# Minibinder replacements against an MqsA family antitoxin

The target was a type II toxin-antitoxin system MqsA family antitoxin from Chloroflexota.

Target sequence: MTGKLGKGSRCPLCGGRLEWGTATIPFVLPDTVVLVKEVPAEVCQSCHEPYLTGQAVDHITDLLNRLRGLRAEVLIFSYAQFASTAQPIVAAESP

Starting binder sequence: MLKLYKDKDGNYAVYSKKYDIYIMMDANGVVELSKKEAEKMFKENGEFIGEFKSYVAALQAVLA

Modelled complex:
Amino acid sequence: MTGKLGKGSRCPLCGGRLEWGTATIPFVLPDTVVLVKEVPAEVCQSCHEPYLTGQAVDHITDLLNRLRGLRAEVLIFSYAQFASTAQPIVAAESP
Amino acid sequence: MLKLYKDKDGNYAVYSKKYDIYIMMDANGVVELSKKEAEKMFKENGEFIGEFKSYVAALQAVLA
């Protein structure tokens, strides 16, 4: 088991080392700007690009879809505000 | 530039030709794939989405 001790993935943009951290990601919708803060991500220590899990992307996708059409100027969310609400104990979505 | 792919489970992967690095983002976080793993993933289960200047740019284009 030699490949996992203290080893992170390489950043595809610059080849730098990725480490777990958080990021803030802005999304510009037609009528609203949405800032999502404290998103868990692997963050490149050289160029600072974040790489999100599929689960994080799914949570953000659901949030943005629910916010479409709102007449707000700017909305700011912490990831935990909607991710913990959106992730019940169920392991998978219904058949 | 990064090429963005999406698997059948909704997970994203990116490829950098400049560095020949394949990264998959799944429930276990961010995992670099070997070339062999990436070719299997992209050909069997992947959908090519587009090419972007960064992963954040890709998310902004796809999700917003």
């Amino acid at each position: 088991m030699t490949g996992k001790l203290g080893k992170g993935s390489r950043c595809p943009l610059c080849g730098g080392r990725l480490e777990w951290g958080t990021a803030t990601i802005p999304f510009v919708l037609p009528d609203t700007v949405v800032l999502v803060k404290e998103v868990p991500a692997e963050v490149c220590q050289s160029c600072h690009e974040p790489y999100l899990t599929g689960q994080a992307v799914d949570h953000i996708t659901d949030l943005l879809n629910r916010l479409r059409g709102l007449r707000a100027e700017v909305l700011i969310f912490s990831y935990a505000q909607f991710a913990s609400t959106a992730q019940p104990i169920v392991a998978a979505e219904s058949p | 530039m990064l090429k963005l792919y999406k698997d059948k489970d909704g997970n994203y992967a990116v490829y950098s030709k400049k560095y020949d690095i394949y990264i998959m983002m799944d429930a276990n976080g961010v995992v670099e794939l070997s070339k062999k793993e990436a070719e299997k993933m992209f050909k069997e289960n992947g959908e090519f989405i587009g090419e972007f200047k960064s992963y954040v740019a890709a998310l902004q284009a796809v999700l917003a």

All structures and outcomes described here were predicted by a model, and none was measured experimentally.

## 1. Y19K, G29P and Y55I

Made together on the starting design, Y19K, G29P and Y55I gave a predicted loss. In a binder loop, Lys19 kept the tyrosine's contact with target Leu13 but not with Cys14. Ile55, in the binder's second helix, reached target Leu13 and gave up Leu52, while position 29 remained peripheral. The pose shifted, and binder Leu2 and Ser16 lost interactions with target Pro12. No single replacement could be blamed, and the starting design remained the reference.

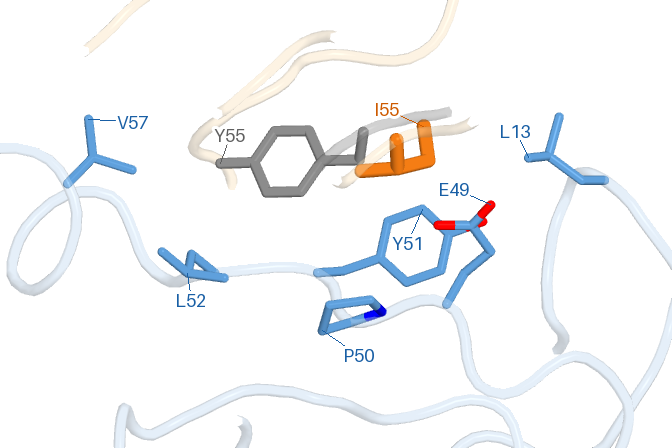
Y55I near target Leu13, Glu49, Tyr51 and Leu52, with the old side chain in gray, the new one in orange and target residues in blue. These views use one predicted model apiece and draw its polar contacts as dashes; the text goes by what most predictions agree on, which may be fewer bonds.

## 2. L2K

Predicted affinity fell sharply with L2K. Leu2, on the binder's first strand, had rested against target Pro12 and Leu13, and with lysine there the model could not place the binder reliably. A charged side chain was probably a poor partner for this nonpolar patch.

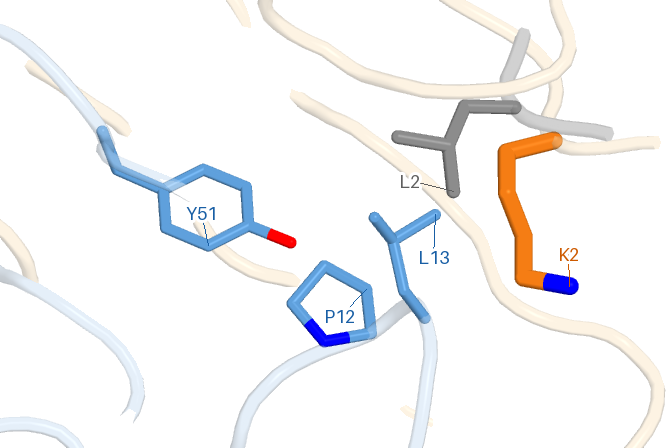
L2K with target Pro12, Leu13 and Tyr51.

## 3. I23L, G29E and S54T

The candidate carrying I23L, G29E and S54T scored above the reference. On the binder's third strand, Leu23 kept isoleucine's contact with target Pro12 and extended to Leu18 and Tyr51. Thr54 exchanged serine's hydrogen bond to target Glu49 for packing against Glu49 and Leu13, while Glu29 only grazed the target. Broader nonpolar contact may have helped, although the replacements were not separated. This candidate became the reference.

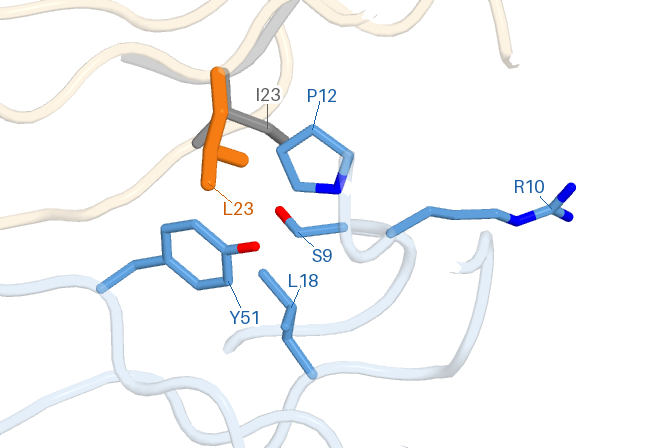
I23L with target Pro12, Leu18 and Tyr51.

## 4. D9E and Q60N

D9E with Q60N left predicted affinity essentially unchanged. Binder loop position 9 had no lasting target contact in either form. In the second helix, Gln60 had hydrogen-bonded to the backbone of target Pro26 and packed against Phe27; the shorter Asn60 did the same and also bonded to the Val28 backbone. Binder Leu63 and Ala64 lost contact with Phe27, perhaps offsetting this. Neither replacement was kept.

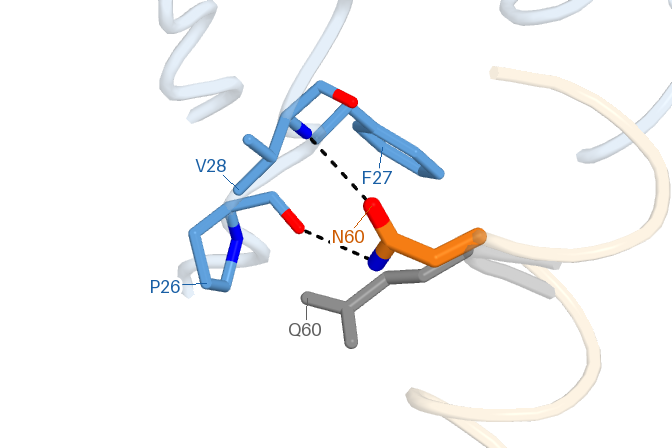
Q60N beside target Pro26, Phe27 and Val28.

## 5. L2A, S16D and Y19K

A large predicted loss followed L2A, S16D and Y19K. In the reference, these binder positions had covered the target loop from Pro12 to Gly15, with Ser16 hydrogen-bonded to the Pro12 backbone. The candidate had no dependable pose, so its contacts could not be read. Alanine offers less nonpolar surface than leucine, and aspartate cannot normally donate a hydrogen bond to a carbonyl, but the individual effects were unresolved.

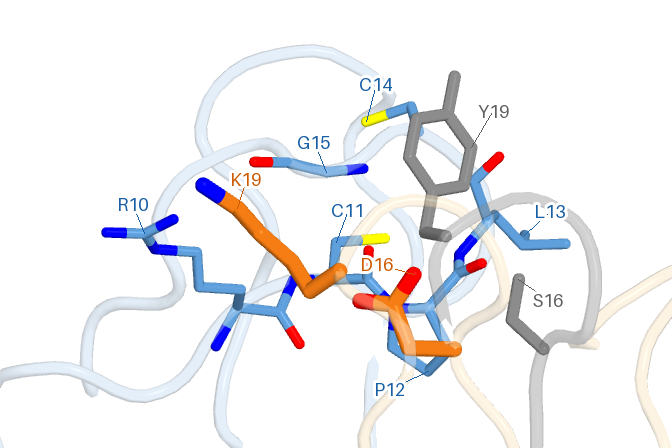
Y19K and S16D, overlaid on the earlier design's pose, beside the target segment from Arg10 to Gly15.

## 6. A27S and Q60N

A27S and Q60N together scored level with the reference. Binder loop residue 27 bonded to target Gln55 through the backbones, whether it was alanine or serine. Asn60 again added a hydrogen bond to the target Val28 backbone, and binder Leu63 and Ala64 again lost Phe27. The reference stayed as it was.

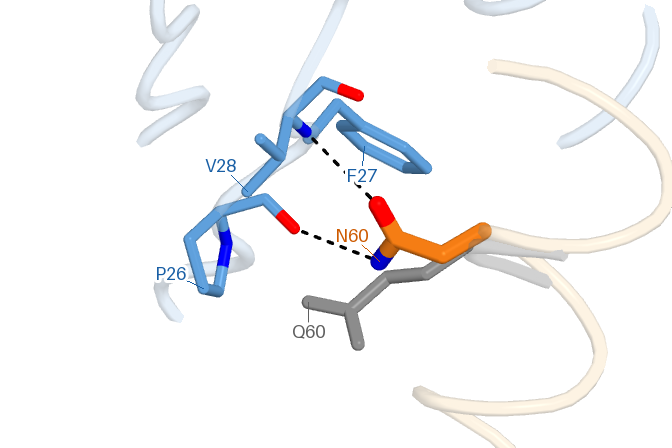
Q60N with target Pro26, Phe27 and Val28.

## 7. Y19L, L23Y and V30Y

The combination of Y19L, L23Y and V30Y was disfavored by the calculation. Binder Leu19 picked up target Pro12 but lost Leu13 and Cys14. Tyr23 turned from target Leu18 and Tyr51 toward Gly8 and Arg10, and Tyr30, on the fourth strand, reached Gly8 and Leu18 while leaving Thr53. Binder Ile21 lost its packing against Arg10 and Pro12. The larger rings may have displaced useful contacts, though the change at 19 could also have contributed.

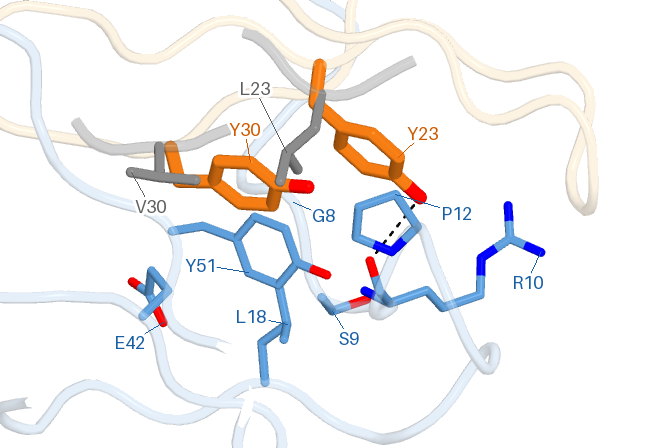
V30Y and L23Y among target Gly8, Arg10, Pro12, Leu18, Glu42 and Tyr51.

## 8. A27S

On its own, A27S made no appreciable difference to predicted affinity. The binder's main-chain hydrogen bond with target Gln55 persisted, and the added hydroxyl found no steady partner. A bond made through the backbone would be expected to tolerate so small a change. Alanine was retained.

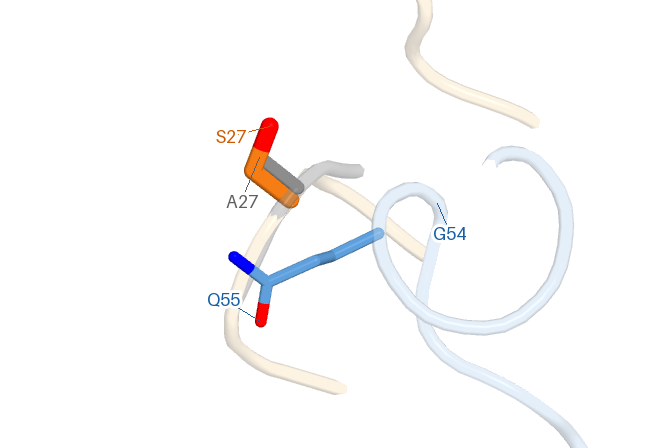
A27S beside target Gly54 and Gln55.

## 9. K43V and Q60N

Predicted affinity rose with K43V and Q60N. Position 43, in the binder's first helix, had no sustained target contact as lysine or valine, and Asn60 made its familiar additional bond to the target Val28 backbone. Elsewhere, binder Asp26 formed a salt bridge with target Lys4, Val31 packed against that lysine, and Val30 paired with the Gly8 backbone. Binder Glu32 lost bonds to target Ser9 and the Arg10 backbone.

Q60N had been neutral in earlier pairings, which pointed to K43V or the combination, but direct contacts did not explain how. Both replacements entered the reference.

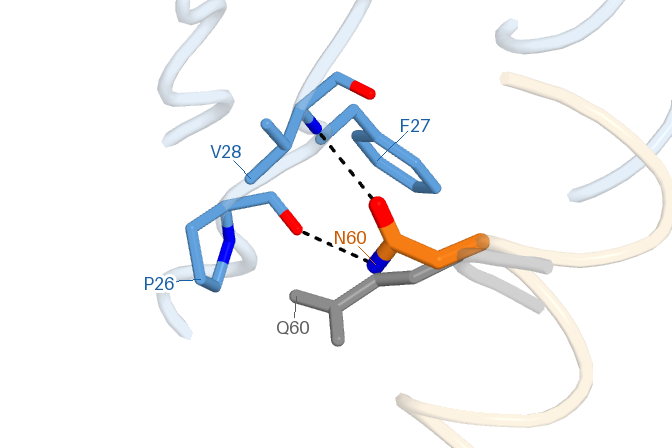
Q60N against target Pro26, Phe27 and Val28.

## 10. A27S

Repeated on the updated reference, A27S yielded neither a predicted gain nor a loss. Binder Ser27 made backbone hydrogen bonds with target Gly54 as well as Gln55, where alanine had bonded to Gln55 alone. The extra link brought no evident benefit, and serine was not adopted.

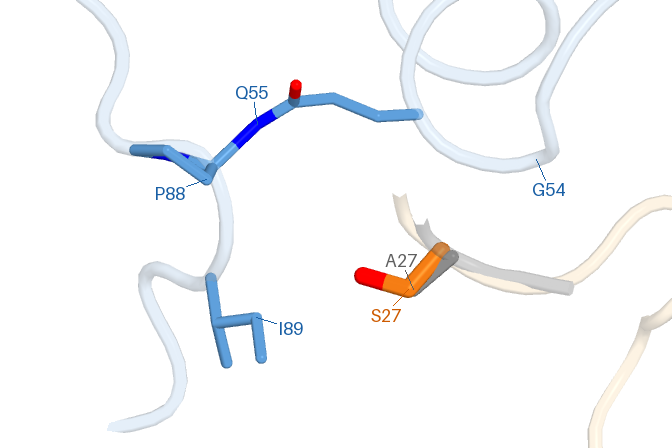
A27S with target Gly54, Gln55, Pro88 and Ile89.

## 11. L2F and M25K

With L2F and M25K, the candidate scored far below the reference. Binder Phe2 lost leucine's contacts with target Pro12 and Leu13 and merely brushed Tyr51. On the third strand, Lys25 lay against target Thr53 and Gly54 instead of methionine's partner, Leu52. Binder Asp26 also lost its salt bridge, and Val30 and Glu32 lost backbone bonds to target Gly8 and Leu5. Either replacement could have been costly, since each abandoned a hydrophobic contact.

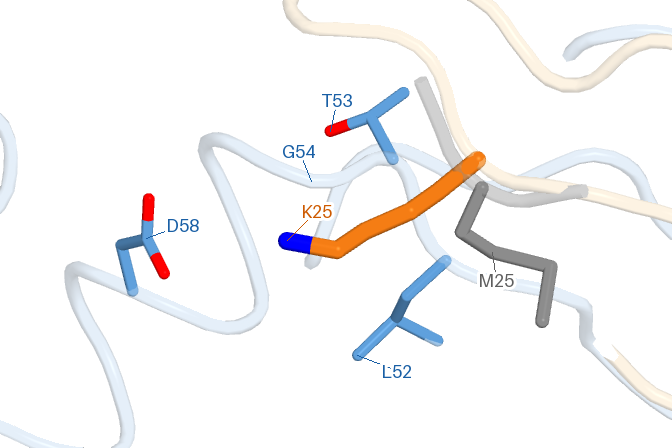
M25K near target Leu52, Thr53, Gly54 and Asp58.

## 12. M41E

Predicted affinity held steady after M41E. Neither methionine nor glutamate at this site in the binder's first helix engaged the target consistently. Binder Leu23 regained target Leu18, while Tyr12 lost target Val57 and Glu32 lost a backbone bond with Gly6, all without net effect. Met41 stayed.

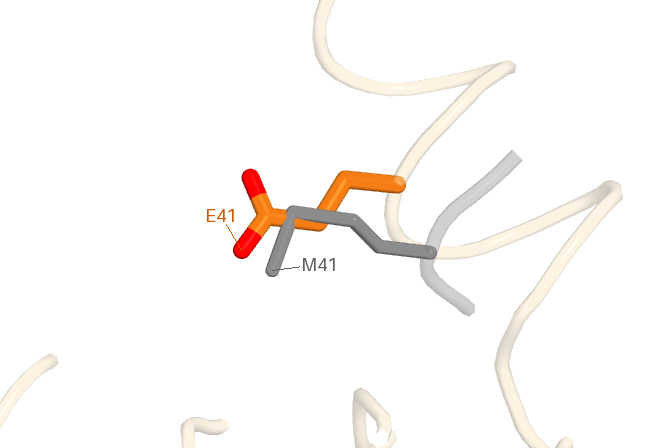
M41E, with no target residue close enough to be drawn.

## 13. Y55S

Y55S produced a predicted gain. Near the start of the binder's second helix, Tyr55 had packed against target Glu49, Tyr51 and Leu52 and bonded to Glu49 through its backbone. Serine kept that bond and the Tyr51 contact, and its hydroxyl added hydrogen bonds to Glu49 and the Pro50 backbone. Binder Val30 now reached target Leu52, and Leu63 recovered Phe27.

A small polar side chain apparently suited this site better than the ring, offering bonds that the isoleucine in candidate 1 could not. The candidate became the reference.

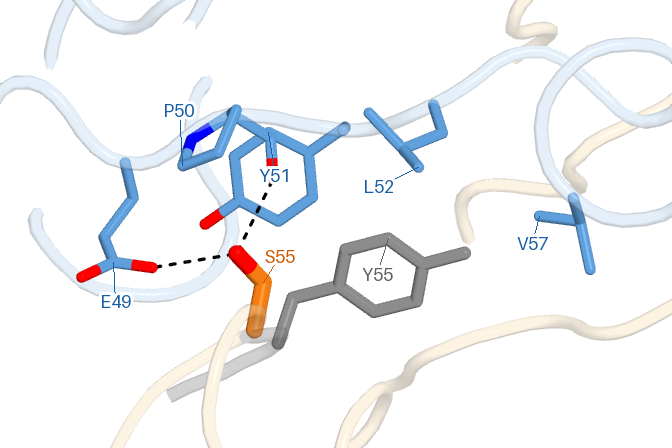
Y55S among target Glu49, Pro50, Tyr51 and Leu52.

## 14. I21H and L59M

The calculation did not distinguish the candidate with I21H and L59M from the reference. On the binder's third strand, His21 preserved isoleucine's packing against target Arg10 and Pro12 and added a hydrogen bond to the Arg10 backbone. Met59 met target Leu52 as leucine had, while binder Ser55 lost its side-chain bond to Glu49. Preserved packing probably accounted for the tolerance. Neither replacement was carried forward.

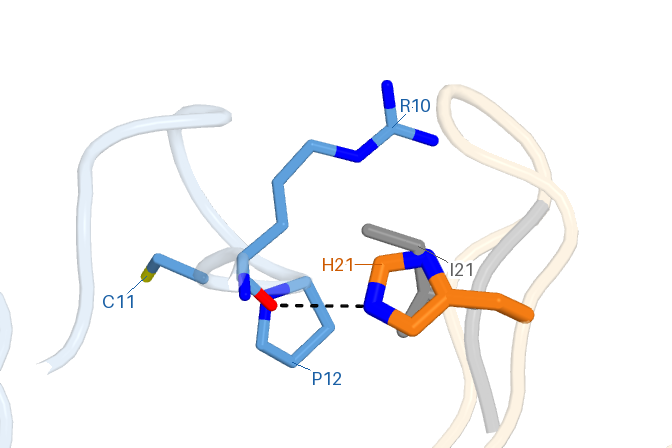
I21H beside target Arg10, Cys11 and Pro12.

## 15. L2I, Y19N and D26E

L2I, Y19N and D26E decreased predicted affinity. Binder Ile2 kept target Leu13 but lost Pro12. Asn19 touched Pro12 and bonded to the backbones of Pro12 and Leu13, but gave up tyrosine's packing along Leu13, Cys14 and Gly15 and its bond to the Cys14 backbone. Glu26 maintained the salt bridge with target Lys4. Reduced coverage of the Pro12 loop seemed the likeliest cause, though no replacement was isolated.

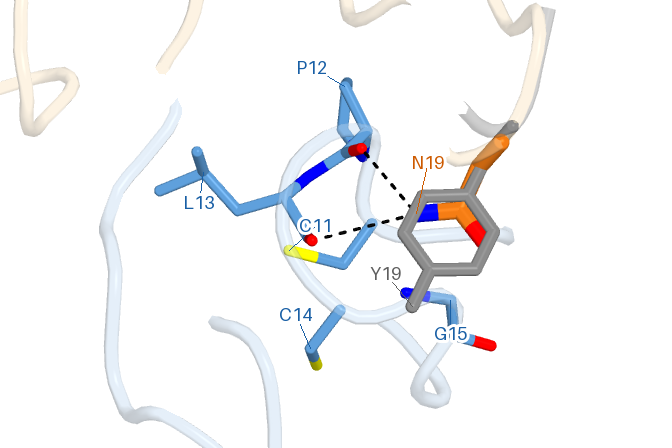
Y19N along the target segment from Cys11 to Gly15.

## 16. V31E and L33M

V31E with L33M was strongly disfavored by the calculation. Val31 and Leu33, on the binder's fourth strand, had both packed against target Lys4. Glu31 only skimmed target Ser9, and Met33 made no persistent contact. The Asp26 salt bridge to Lys4 and the Val30 backbone bond to Gly8 also disappeared. Nonpolar support for the lysine's carbon chain may have mattered more than another nearby negative charge.

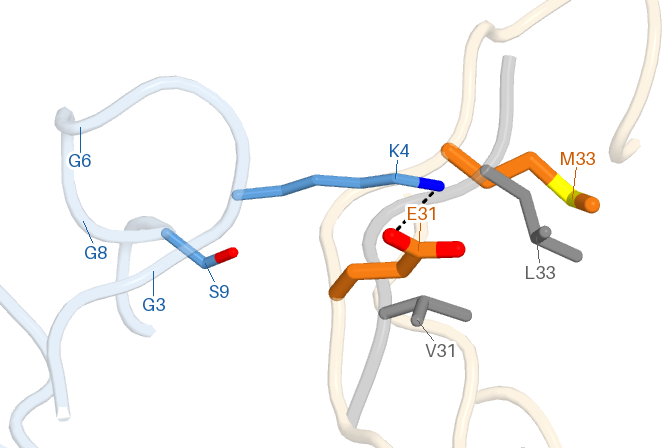
V31E and L33M near target Gly3, Lys4, Gly6, Gly8 and Ser9.

## 17. M1D, S16V and I21Q

Predicted affinity dropped steeply with M1D, S16V and I21Q. Binder Asp1 lost methionine's marginal contact with target Leu13. Val16 still touched target Pro12 but had no hydroxyl to bond to its backbone. Gln21 bonded to the Arg10 backbone, as histidine had, yet lost Pro12, and so did binder Leu2. A weakened enclosure around this proline was a plausible explanation, and the reference was retained.

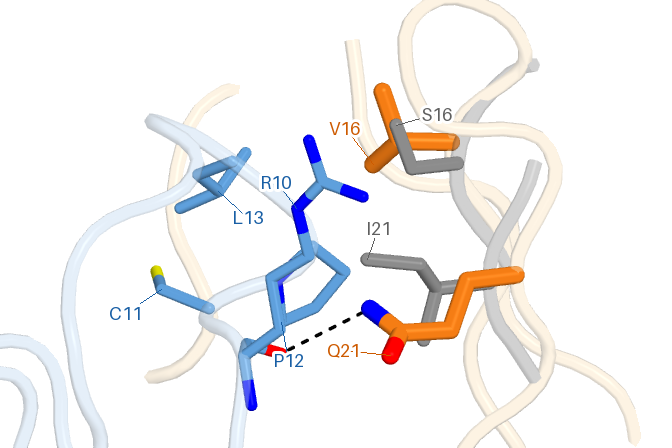
I21Q and S16V with target Arg10, Cys11, Pro12 and Leu13.

## What the predictions favored for this target

Candidate 13 was the best overall, carrying I23L, G29E, K43V, S54T, Y55S and Q60N. It scored far above the starting design, and its interface was predicted with confidence.

Final binder sequence: MLKLYKDKDGNYAVYSKKYDIYLMMDANEVVELSKKEAEKMFVENGEFIGEFKTSVAALNAVLA

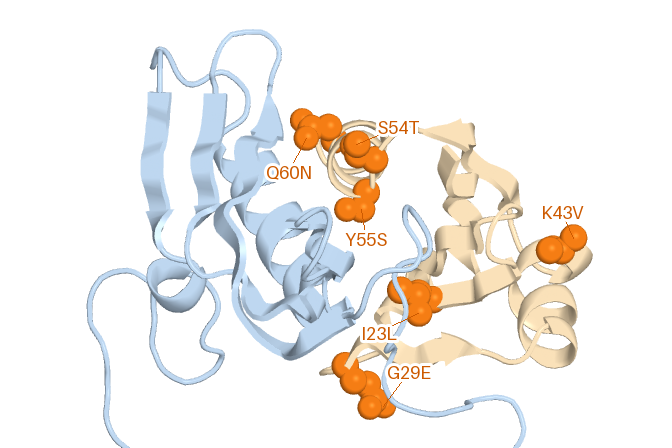
The final complex, with the target in pale blue, the binder in pale orange and side chains that differ from the start as orange spheres.

The predictions favored close coverage of target Pro12 and its loop by binder Leu2, Ser16, Tyr19, Ile21 and Leu23. Histidine was tolerated at 21 in a candidate that kept the proline contact. Every candidate altering position 2, 16 or 19 scored lower, although only L2K was tested alone.

Around target Glu49 to Leu52, the calculation preferred a small hydrogen-bonding serine at binder position 55, with nonpolar side chains at 25, 30, 56 and 59. Binder Asn60 bonded to the target backbone on either side of Phe27, which Leu63 and Ala64 covered. At the target's N-terminus, the favored arrangement combined backbone bonds from binder residues 30, 32 and 34 with an acidic residue at 26 and nonpolar Val31 and Leu33 against Lys4.

The predictions argued against lysine at binder position 2 and, less directly, against charges at 16, 19, 25 or 31 and paired tyrosines at 23 and 30. Added hydrogen bonds generally did not rescue candidates that gave up these nonpolar contacts, and the replacements tried at 9, 27 and 41 offered no predicted advantage.